# Mutating a minibinder against a Streptomyces LuxR family regulator

The target is a LuxR family transcriptional regulator from Streptomyces.

Target sequence: MKQVVLNCPYRDPGRDPIAKTVRLDRLTGRERQVLLLLGSGMNNTELSGELQIAERTVKAHTARVLEKLELPSRLEAAVVSVLLHEALCEDPGCVRGGGEAEDSPASAA

Starting binder sequence: GKRRLMRLYREAEAVLEKNAGSPEKLLRYFRNPEVRRRIFNAFPSPESKREVSFLFRVFDRLGEQRPLPSARKVRALVRLLLRILARAASQ

Predicted complex (target, then binder):
Amino acid sequence: MKQVVLNCPYRDPGRDPIAKTVRLDRLTGRERQVLLLLGSGMNNTELSGELQIAERTVKAHTARVLEKLELPSRLEAAVVSVLLHEALCEDPGCVRGGGEAEDSPASAA
Amino acid sequence: GKRRLMRLYREAEAVLEKNAGSPEKLLRYFRNPEVRRRIFNAFPSPESKREVSFLFRVFDRLGEQRPLPSARKVRALVRLLLRILARAASQ
Repeated sequence: MKQVVLNCPYRDPGRDPIAKTVRLDRLTGRERQVLLLLGSGMNNTELSGELQIAERTVKAHTARVLEKLELPSRLEAAVVSVLLHEALCEDPGCVRGGGEAEDSPASAA
Repeated sequence: GKRRLMRLYREAEAVLEKNAGSPEKLLRYFRNPEVRRRIFNAFPSPESKREVSFLFRVFDRLGEQRPLPSARKVRALVRLLLRILARAASQ
């Protein structure tokens, strides 16, 4: 199995957040939830309120997500969340958090 | 400065609203070199310039995908850029 290809759609695996081997299967359910919400651009205060946990706990979860996915920053995690939303969220009731106005209502019901 | 950052924010927001259903038009705008230079040069710190440059590379990647990503996915990426612009404009 080859991860580096000259003409691969992921031309530079080290610089392509999609082509990077992102180990989503290593995330706990809570970490996956944090990752999903990072894709909507929430800061720690917003995440804390949304998840009803302390901001320091949000920071700890975010750090674990960055470590497990081998991402150097929160922005890159947010980008991964946006780009891989379908793989992250297989919940049929989930309204994708990176989205704003779409043709259907953005209700979380 | 802050005034330029807010102008760029409103320009990008208007493009997002006008082209919300077209991933191709959104990607064309945010892949435009003149647009990118204006946005990049408006940020004062090296850290924020690196963040913006990273987002521009992601826009390039999306523009090369076949099929193109959904409008919803591209809009979400644009909104990440908008949050970076707003944060920089407010300090």

All structures and binding effects described here come from computer predictions, not from experiments.

## 1. L55Y

The L55Y variant ranks worse than the starting design. Binder L55, in helix 4, packs against target L75, but with tyrosine there the complex can no longer be modelled with confidence. A large ring with a polar tip probably fits this hydrophobic contact less well than leucine does.

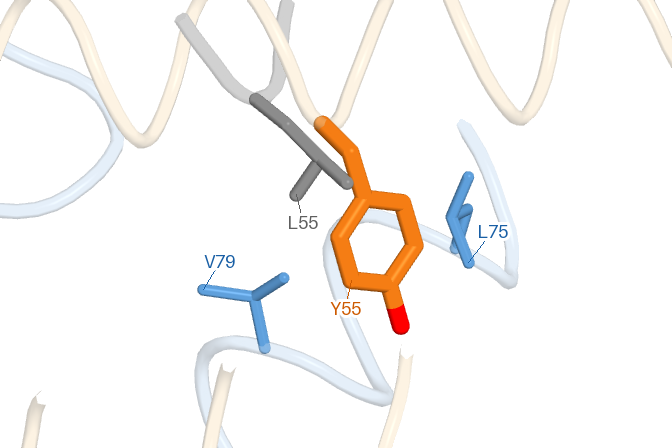
Binder mutation L55Y beside target L75 and V79, with the old side chain in gray, the new one in orange and target residues in blue. Each close-up shows one of several predicted models, with close polar atoms joined by dashes; the text goes by what most predictions agree on, which may be fewer bonds.

## 2. L80A

L80A is predicted to bind far worse than the starting design. In binder helix 5, L80 rests on target A78 and V79, and the alanine variant has no reliable binding pose. Cutting leucine back to a methyl group likely leaves a gap where nonpolar surfaces used to meet.

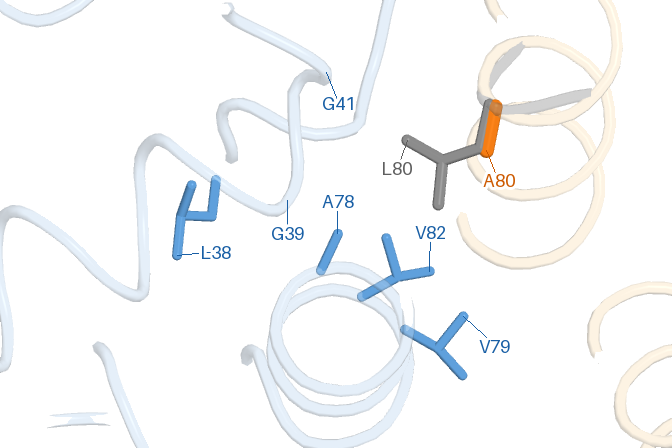
L80A, laid onto the earlier pose, with target L38, G39, G41, A78, V79 and V82.

## 3. R83F

With R83F, the design again ranks worse than the start. Binder R83, also in helix 5, packs on target G41, hydrogen bonds to its backbone and forms a salt bridge with target E46. Phenylalanine can supply neither polar interaction, which may be why the variant's placement on the target becomes uncertain.

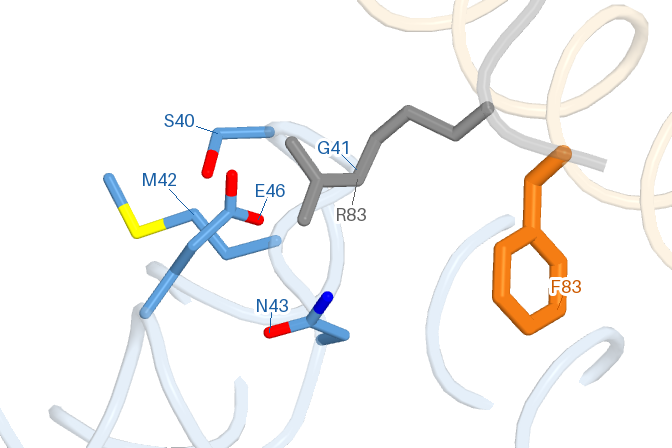
R83F near target S40, G41, M42, N43 and E46.

## 4. L62Y

L62Y ranks far worse, so the starting design remains the best so far. Binder L62 in helix 4 meets target L83, leucine against leucine, while the tyrosine variant yields no trustworthy pose. The site seems to prefer a compact, wholly nonpolar side chain.

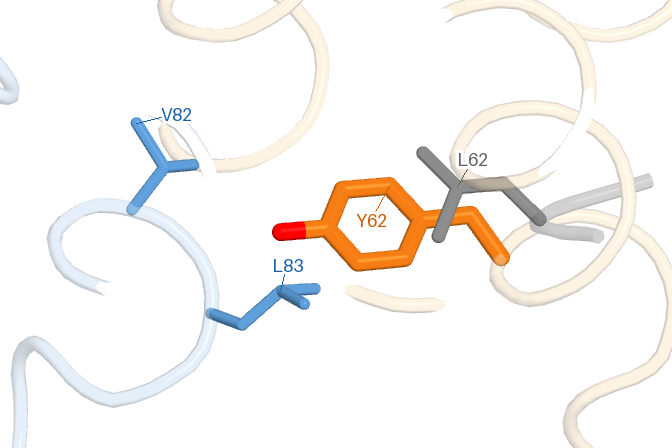
L62Y next to target V82 and L83.

## 5. R36W/R72N

The double mutation R36W/R72N ranks better and becomes the best design so far. Binder position 36, in helix 3, has no consistent target contact as either residue. In helix 5, R72 lay against target R96 and E102, whereas N72 only grazes target V95 and R96. The binder also shifts, bringing its L77 onto target V82.

Removing a positive charge beside target R96 may help, as may the new packing, but neither mutation can be credited alone. Both are carried forward.

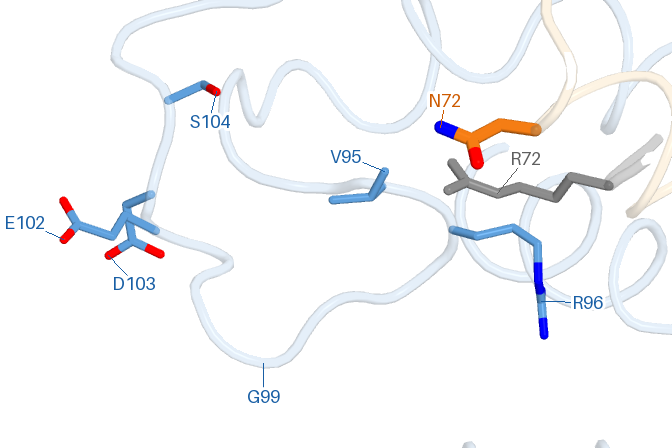
R72N with target V95, R96, G99, E102, D103 and S104.

## 6. R57L/L62K

Predicted binding is far worse for R57L/L62K than for the best design so far. Both positions are in binder helix 4, where R57 merely brushed target L6 and C8 and L62 packed on target L83. No dependable pose emerges for the variant. A charged lysine against a leucine is a plausible cause, consistent with L62Y, although R57L may contribute.

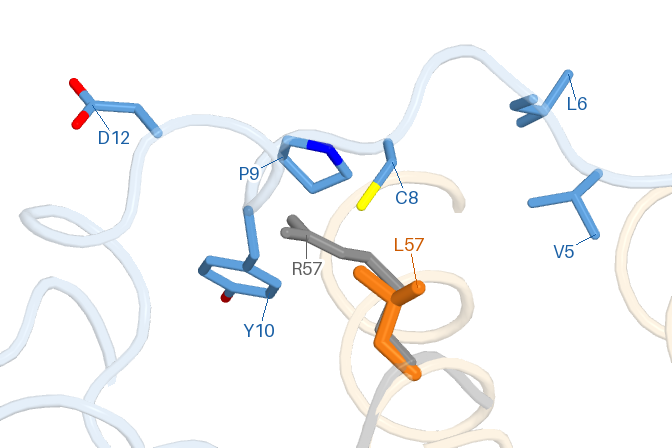
R57L near target V5, L6, C8, P9, Y10 and D12.

## 7. P33D/R61E

P33D/R61E ranks worse and is dropped. Binder position 33, in helix 3, makes no lasting target contact before or after. R61 in helix 4 formed a salt bridge with target D16, but in the shifted pose E61 has no regular partner. Reversing the charge facing an aspartate is the likelier culprit, though the effect of P33D is not separated out.

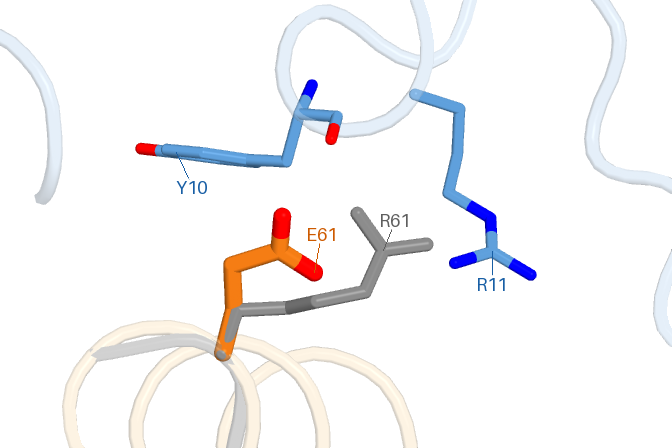
R61E with target Y10 and R11, the old binder laid onto the new pose.

## 8. R79M

R79M leaves the ranking about the same and is not kept. Binder R79 in helix 5 sat close to another positive residue, target R96. Methionine removes that pairing, but the pose moves and M79 finds no steady contact. Relieving an apparent repulsion does not necessarily improve a design.

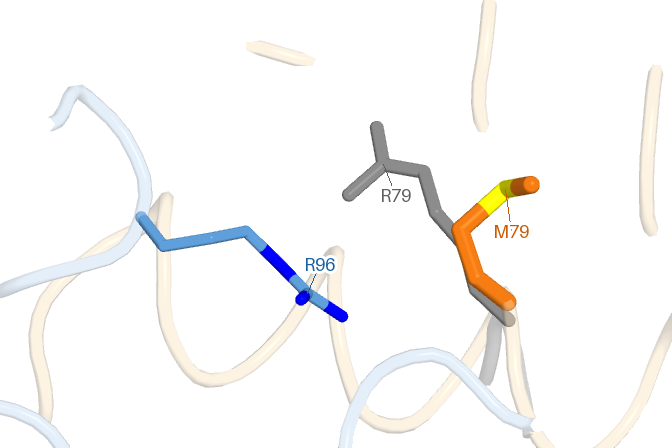
R79M beside target R96.

## 9. L77K

L77K is predicted to bind far worse. In the best design so far, binder L77 in helix 5 packs against target V79 and V82; with lysine, the binder cannot be placed confidently. Burying a charge against valines would cost it its surrounding water with no partner to compensate, which probably explains the drop.

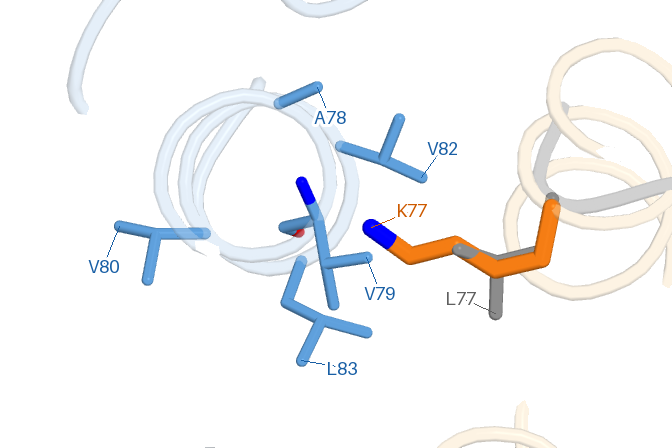
L77K, laid onto the earlier pose, with target A78, V79, V80, V82 and L83.

## 10. F56M

The ranking hardly moves with F56M, and phenylalanine stays. Neither side chain at this position in binder helix 4 holds a contact with the target. A shift in pose brings binder V58 against target P17, without any clear benefit.

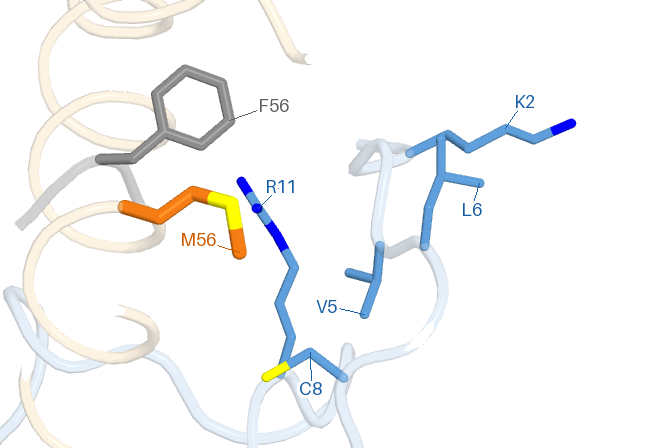
F56M with target K2, V5, L6, C8 and R11.

## 11. L77I

L77I ranks about level with the best design so far and is not adopted. Isoleucine packs on target V79 and V82 just as leucine did, although the binder moves and its L62 loses touch with target L83. Together with L77K, this suggests that hydrophobic character matters more at position 77 than the exact branching.

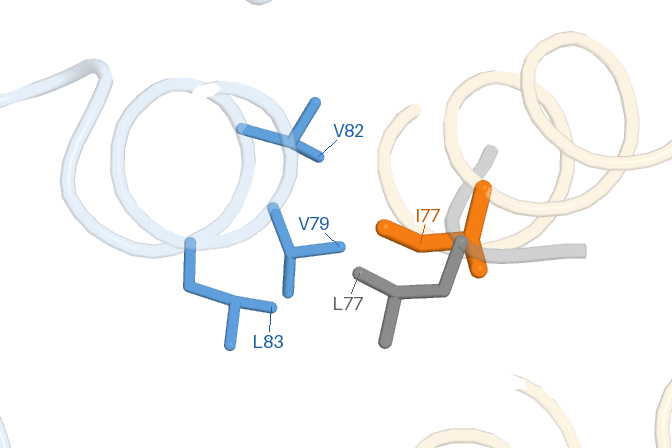
L77I against target V79, V82 and L83.

## 12. F43V

F43V ranks better and joins R36W/R72N in the best design so far. Position 43 lies in a binder loop, and neither phenylalanine nor valine has a stable contact with the target. The pose changes, so the effect may be indirect, but the contacts do not explain it.

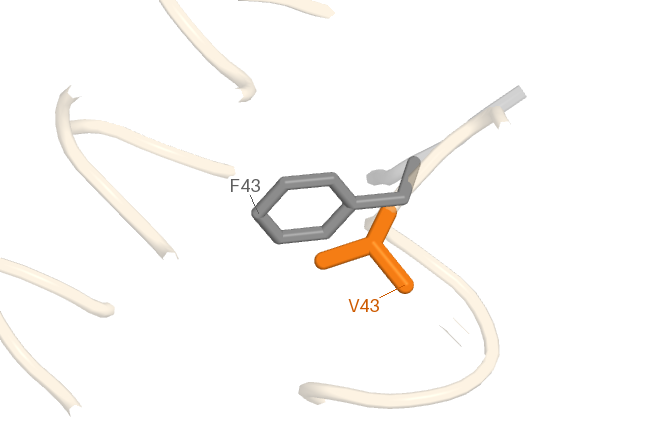
F43V, with no target residue close enough to be drawn.

## 13. L55I/F56G

The pair L55I/F56G is predicted to bind worse and is set aside. By now binder L55 only skims target V79, while I55 packs on target L75; position 56 still has no steady contact. As the pose shifts, binder L77 comes away from target V82. That loss may matter, and glycine could also loosen helix 4, but the variant cannot show which mutation is responsible.

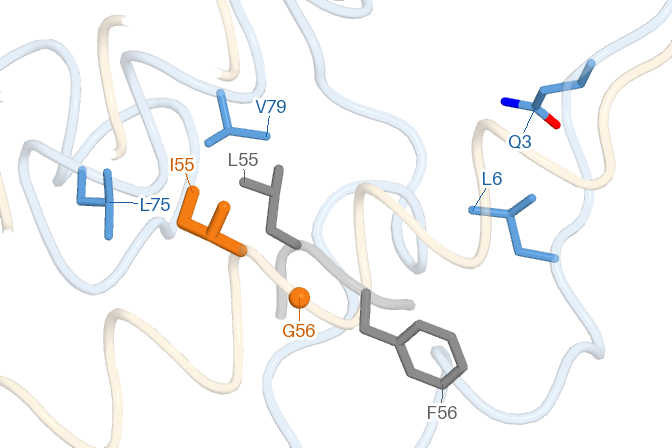
L55I/F56G with target Q3, L6, L75 and V79.

## 14. A76V

A76V ranks far worse than the best design so far. Binder A76 in helix 5 packs on target V82, and valine keeps that contact, but in a shifted pose. The helices may approach too closely here to accept a branched side chain. Valine is also less favorable in a helix than alanine.

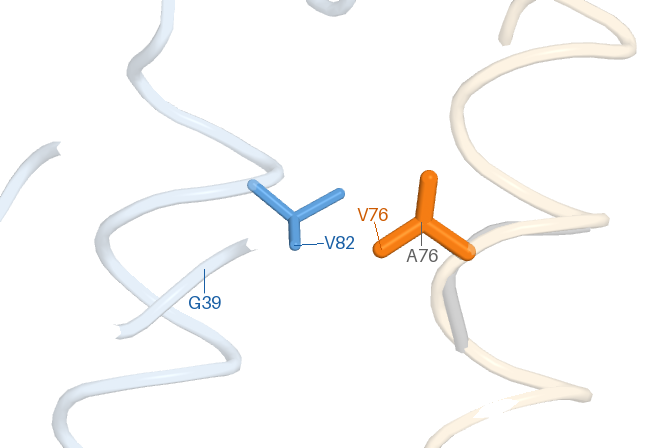
A76V with target G39 and V82, the old binder laid onto the new pose.

## 15. F54Y

F54Y is predicted to bind better and is carried into the best design so far. In binder helix 4, F54 packed on target P17, L75, E76 and V79. Tyrosine preserves all of this as the pose adjusts, and adds a hydrogen bond to the backbone of target P17. The gain probably comes from giving the new hydroxyl a partner without sacrificing the ring's packing.

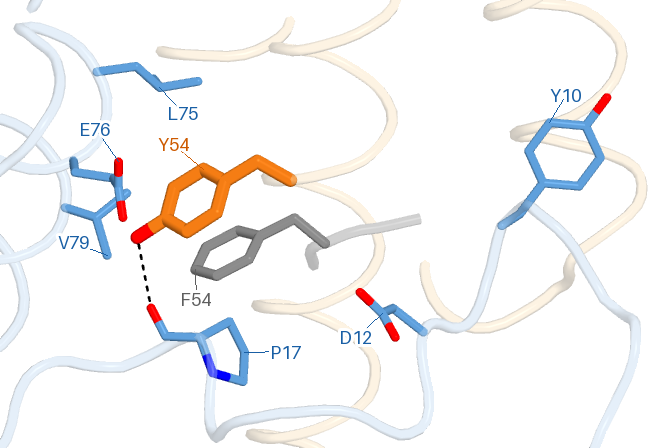
F54Y among target Y10, D12, P17, L75, E76 and V79.

## 16. N72L/R83L

N72L/R83L ranks far worse and is discarded. At this stage binder N72 hydrogen bonds to the backbone of target V95 and packs on target R96, while L72 holds on to neither. At binder position 83, leucine still touches target G41 but loses the backbone hydrogen bond and the salt bridge to target E46.

Binder L80 gains packing on target L75 and V79, apparently too little to offset these polar losses. The result agrees with R83F, though either mutation could account for much of the drop.

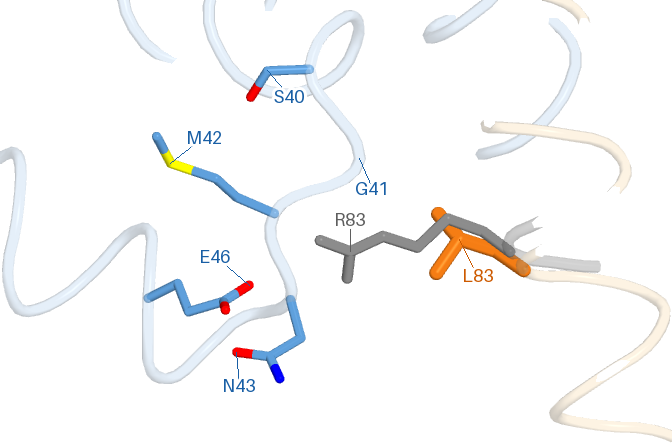
R83L near target S40, G41, M42, N43 and E46.

## 17. Y54R

With Y54R, predicted binding is far worse than for the best design so far. Arginine forms a hydrogen bond with target S73 and a salt bridge with target E76, but sits near the positive target R15. It also gives up the tyrosine's hydrophobic packing and its hydrogen bond to target P17.

In the shifted pose, binder R57 gains target C8, while binder R61 and I84 lose target P17 and L75, respectively. The new polar contacts appear to be a poor trade for a well-seated ring.

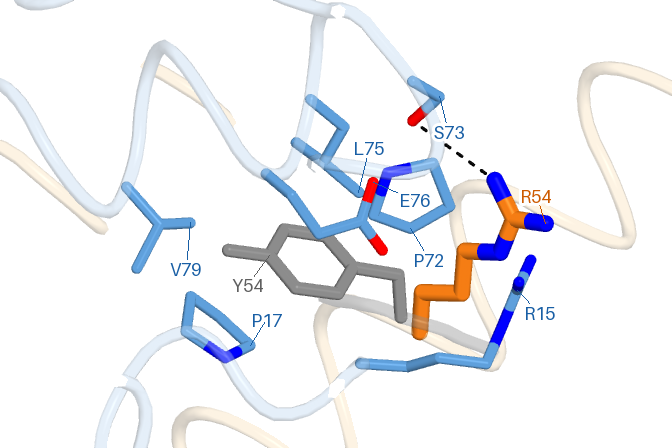
Y54R among target R15, P17, P72, S73, L75, E76 and V79.

## 18. V58F

V58F ranks far worse and is not retained. Binder V58 in helix 4 packs on target V79, and the phenylalanine variant has no convincing pose. Both residues are hydrophobic, so size is the likely problem: the ring may crowd a space that valine fills comfortably.

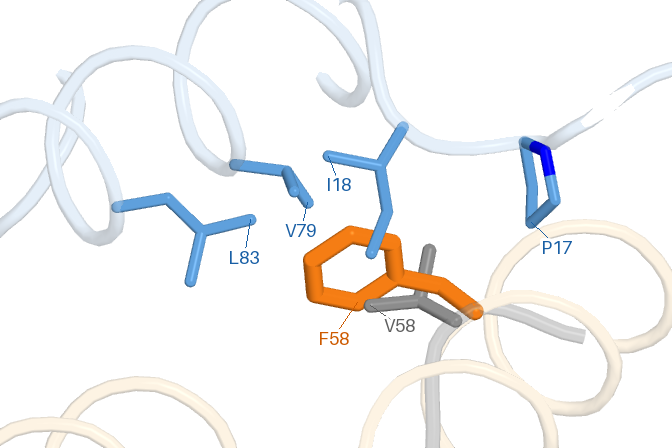
V58F, laid onto the earlier pose, with target P17, I18, V79 and L83.

## What the predictions favor for this target

The best design overall carries R36W/F43V/F54Y/R72N. It ranks far better than the start, and its interface is predicted with confidence.

Final binder sequence: GKRRLMRLYREAEAVLEKNAGSPEKLLRYFRNPEVWRRIFNAVPSPESKREVSYLFRVFDRLGEQRPLPSANKVRALVRLLLRILARAASQ

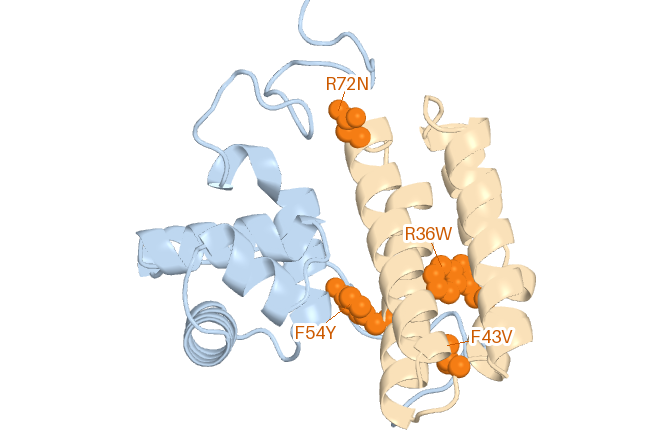
The final complex, with the target in pale blue, the binder in pale orange and side chains that differ from the start as orange spheres.

The predictions favor a close hydrophobic fit of binder helices 4 and 5 against target L75, A78, V79, V82 and L83. On the binder, that means a compact valine at 58, leucine at 62 and 80, a small alanine at 76, and leucine or isoleucine at 77. Binder I84 adds packing on target L75. Position 54 does best with tyrosine, whose ring packs on target P17, L75, E76 and V79 while it hydrogen bonds to the P17 backbone.

Around this patch, the modelled interface relies on matched polar partners. Binder R83 pairs with target E46 and the G41 backbone, binder R61 with target D16, and binder N72 with the target V95 backbone, although mutations at 61 and 72 were only tried alongside others. Binder K73, never mutated, reaches target E86 and the L83 backbone. Binder W36 and V43 belong to the favored design but have no evident contact role.

The changes to avoid, according to these predictions, are added bulk at binder positions 55, 58, 62 or 76, shrinking L80, putting a charge into the hydrophobic patch, and replacing the polar side chains at its edge with nonpolar or oppositely charged ones.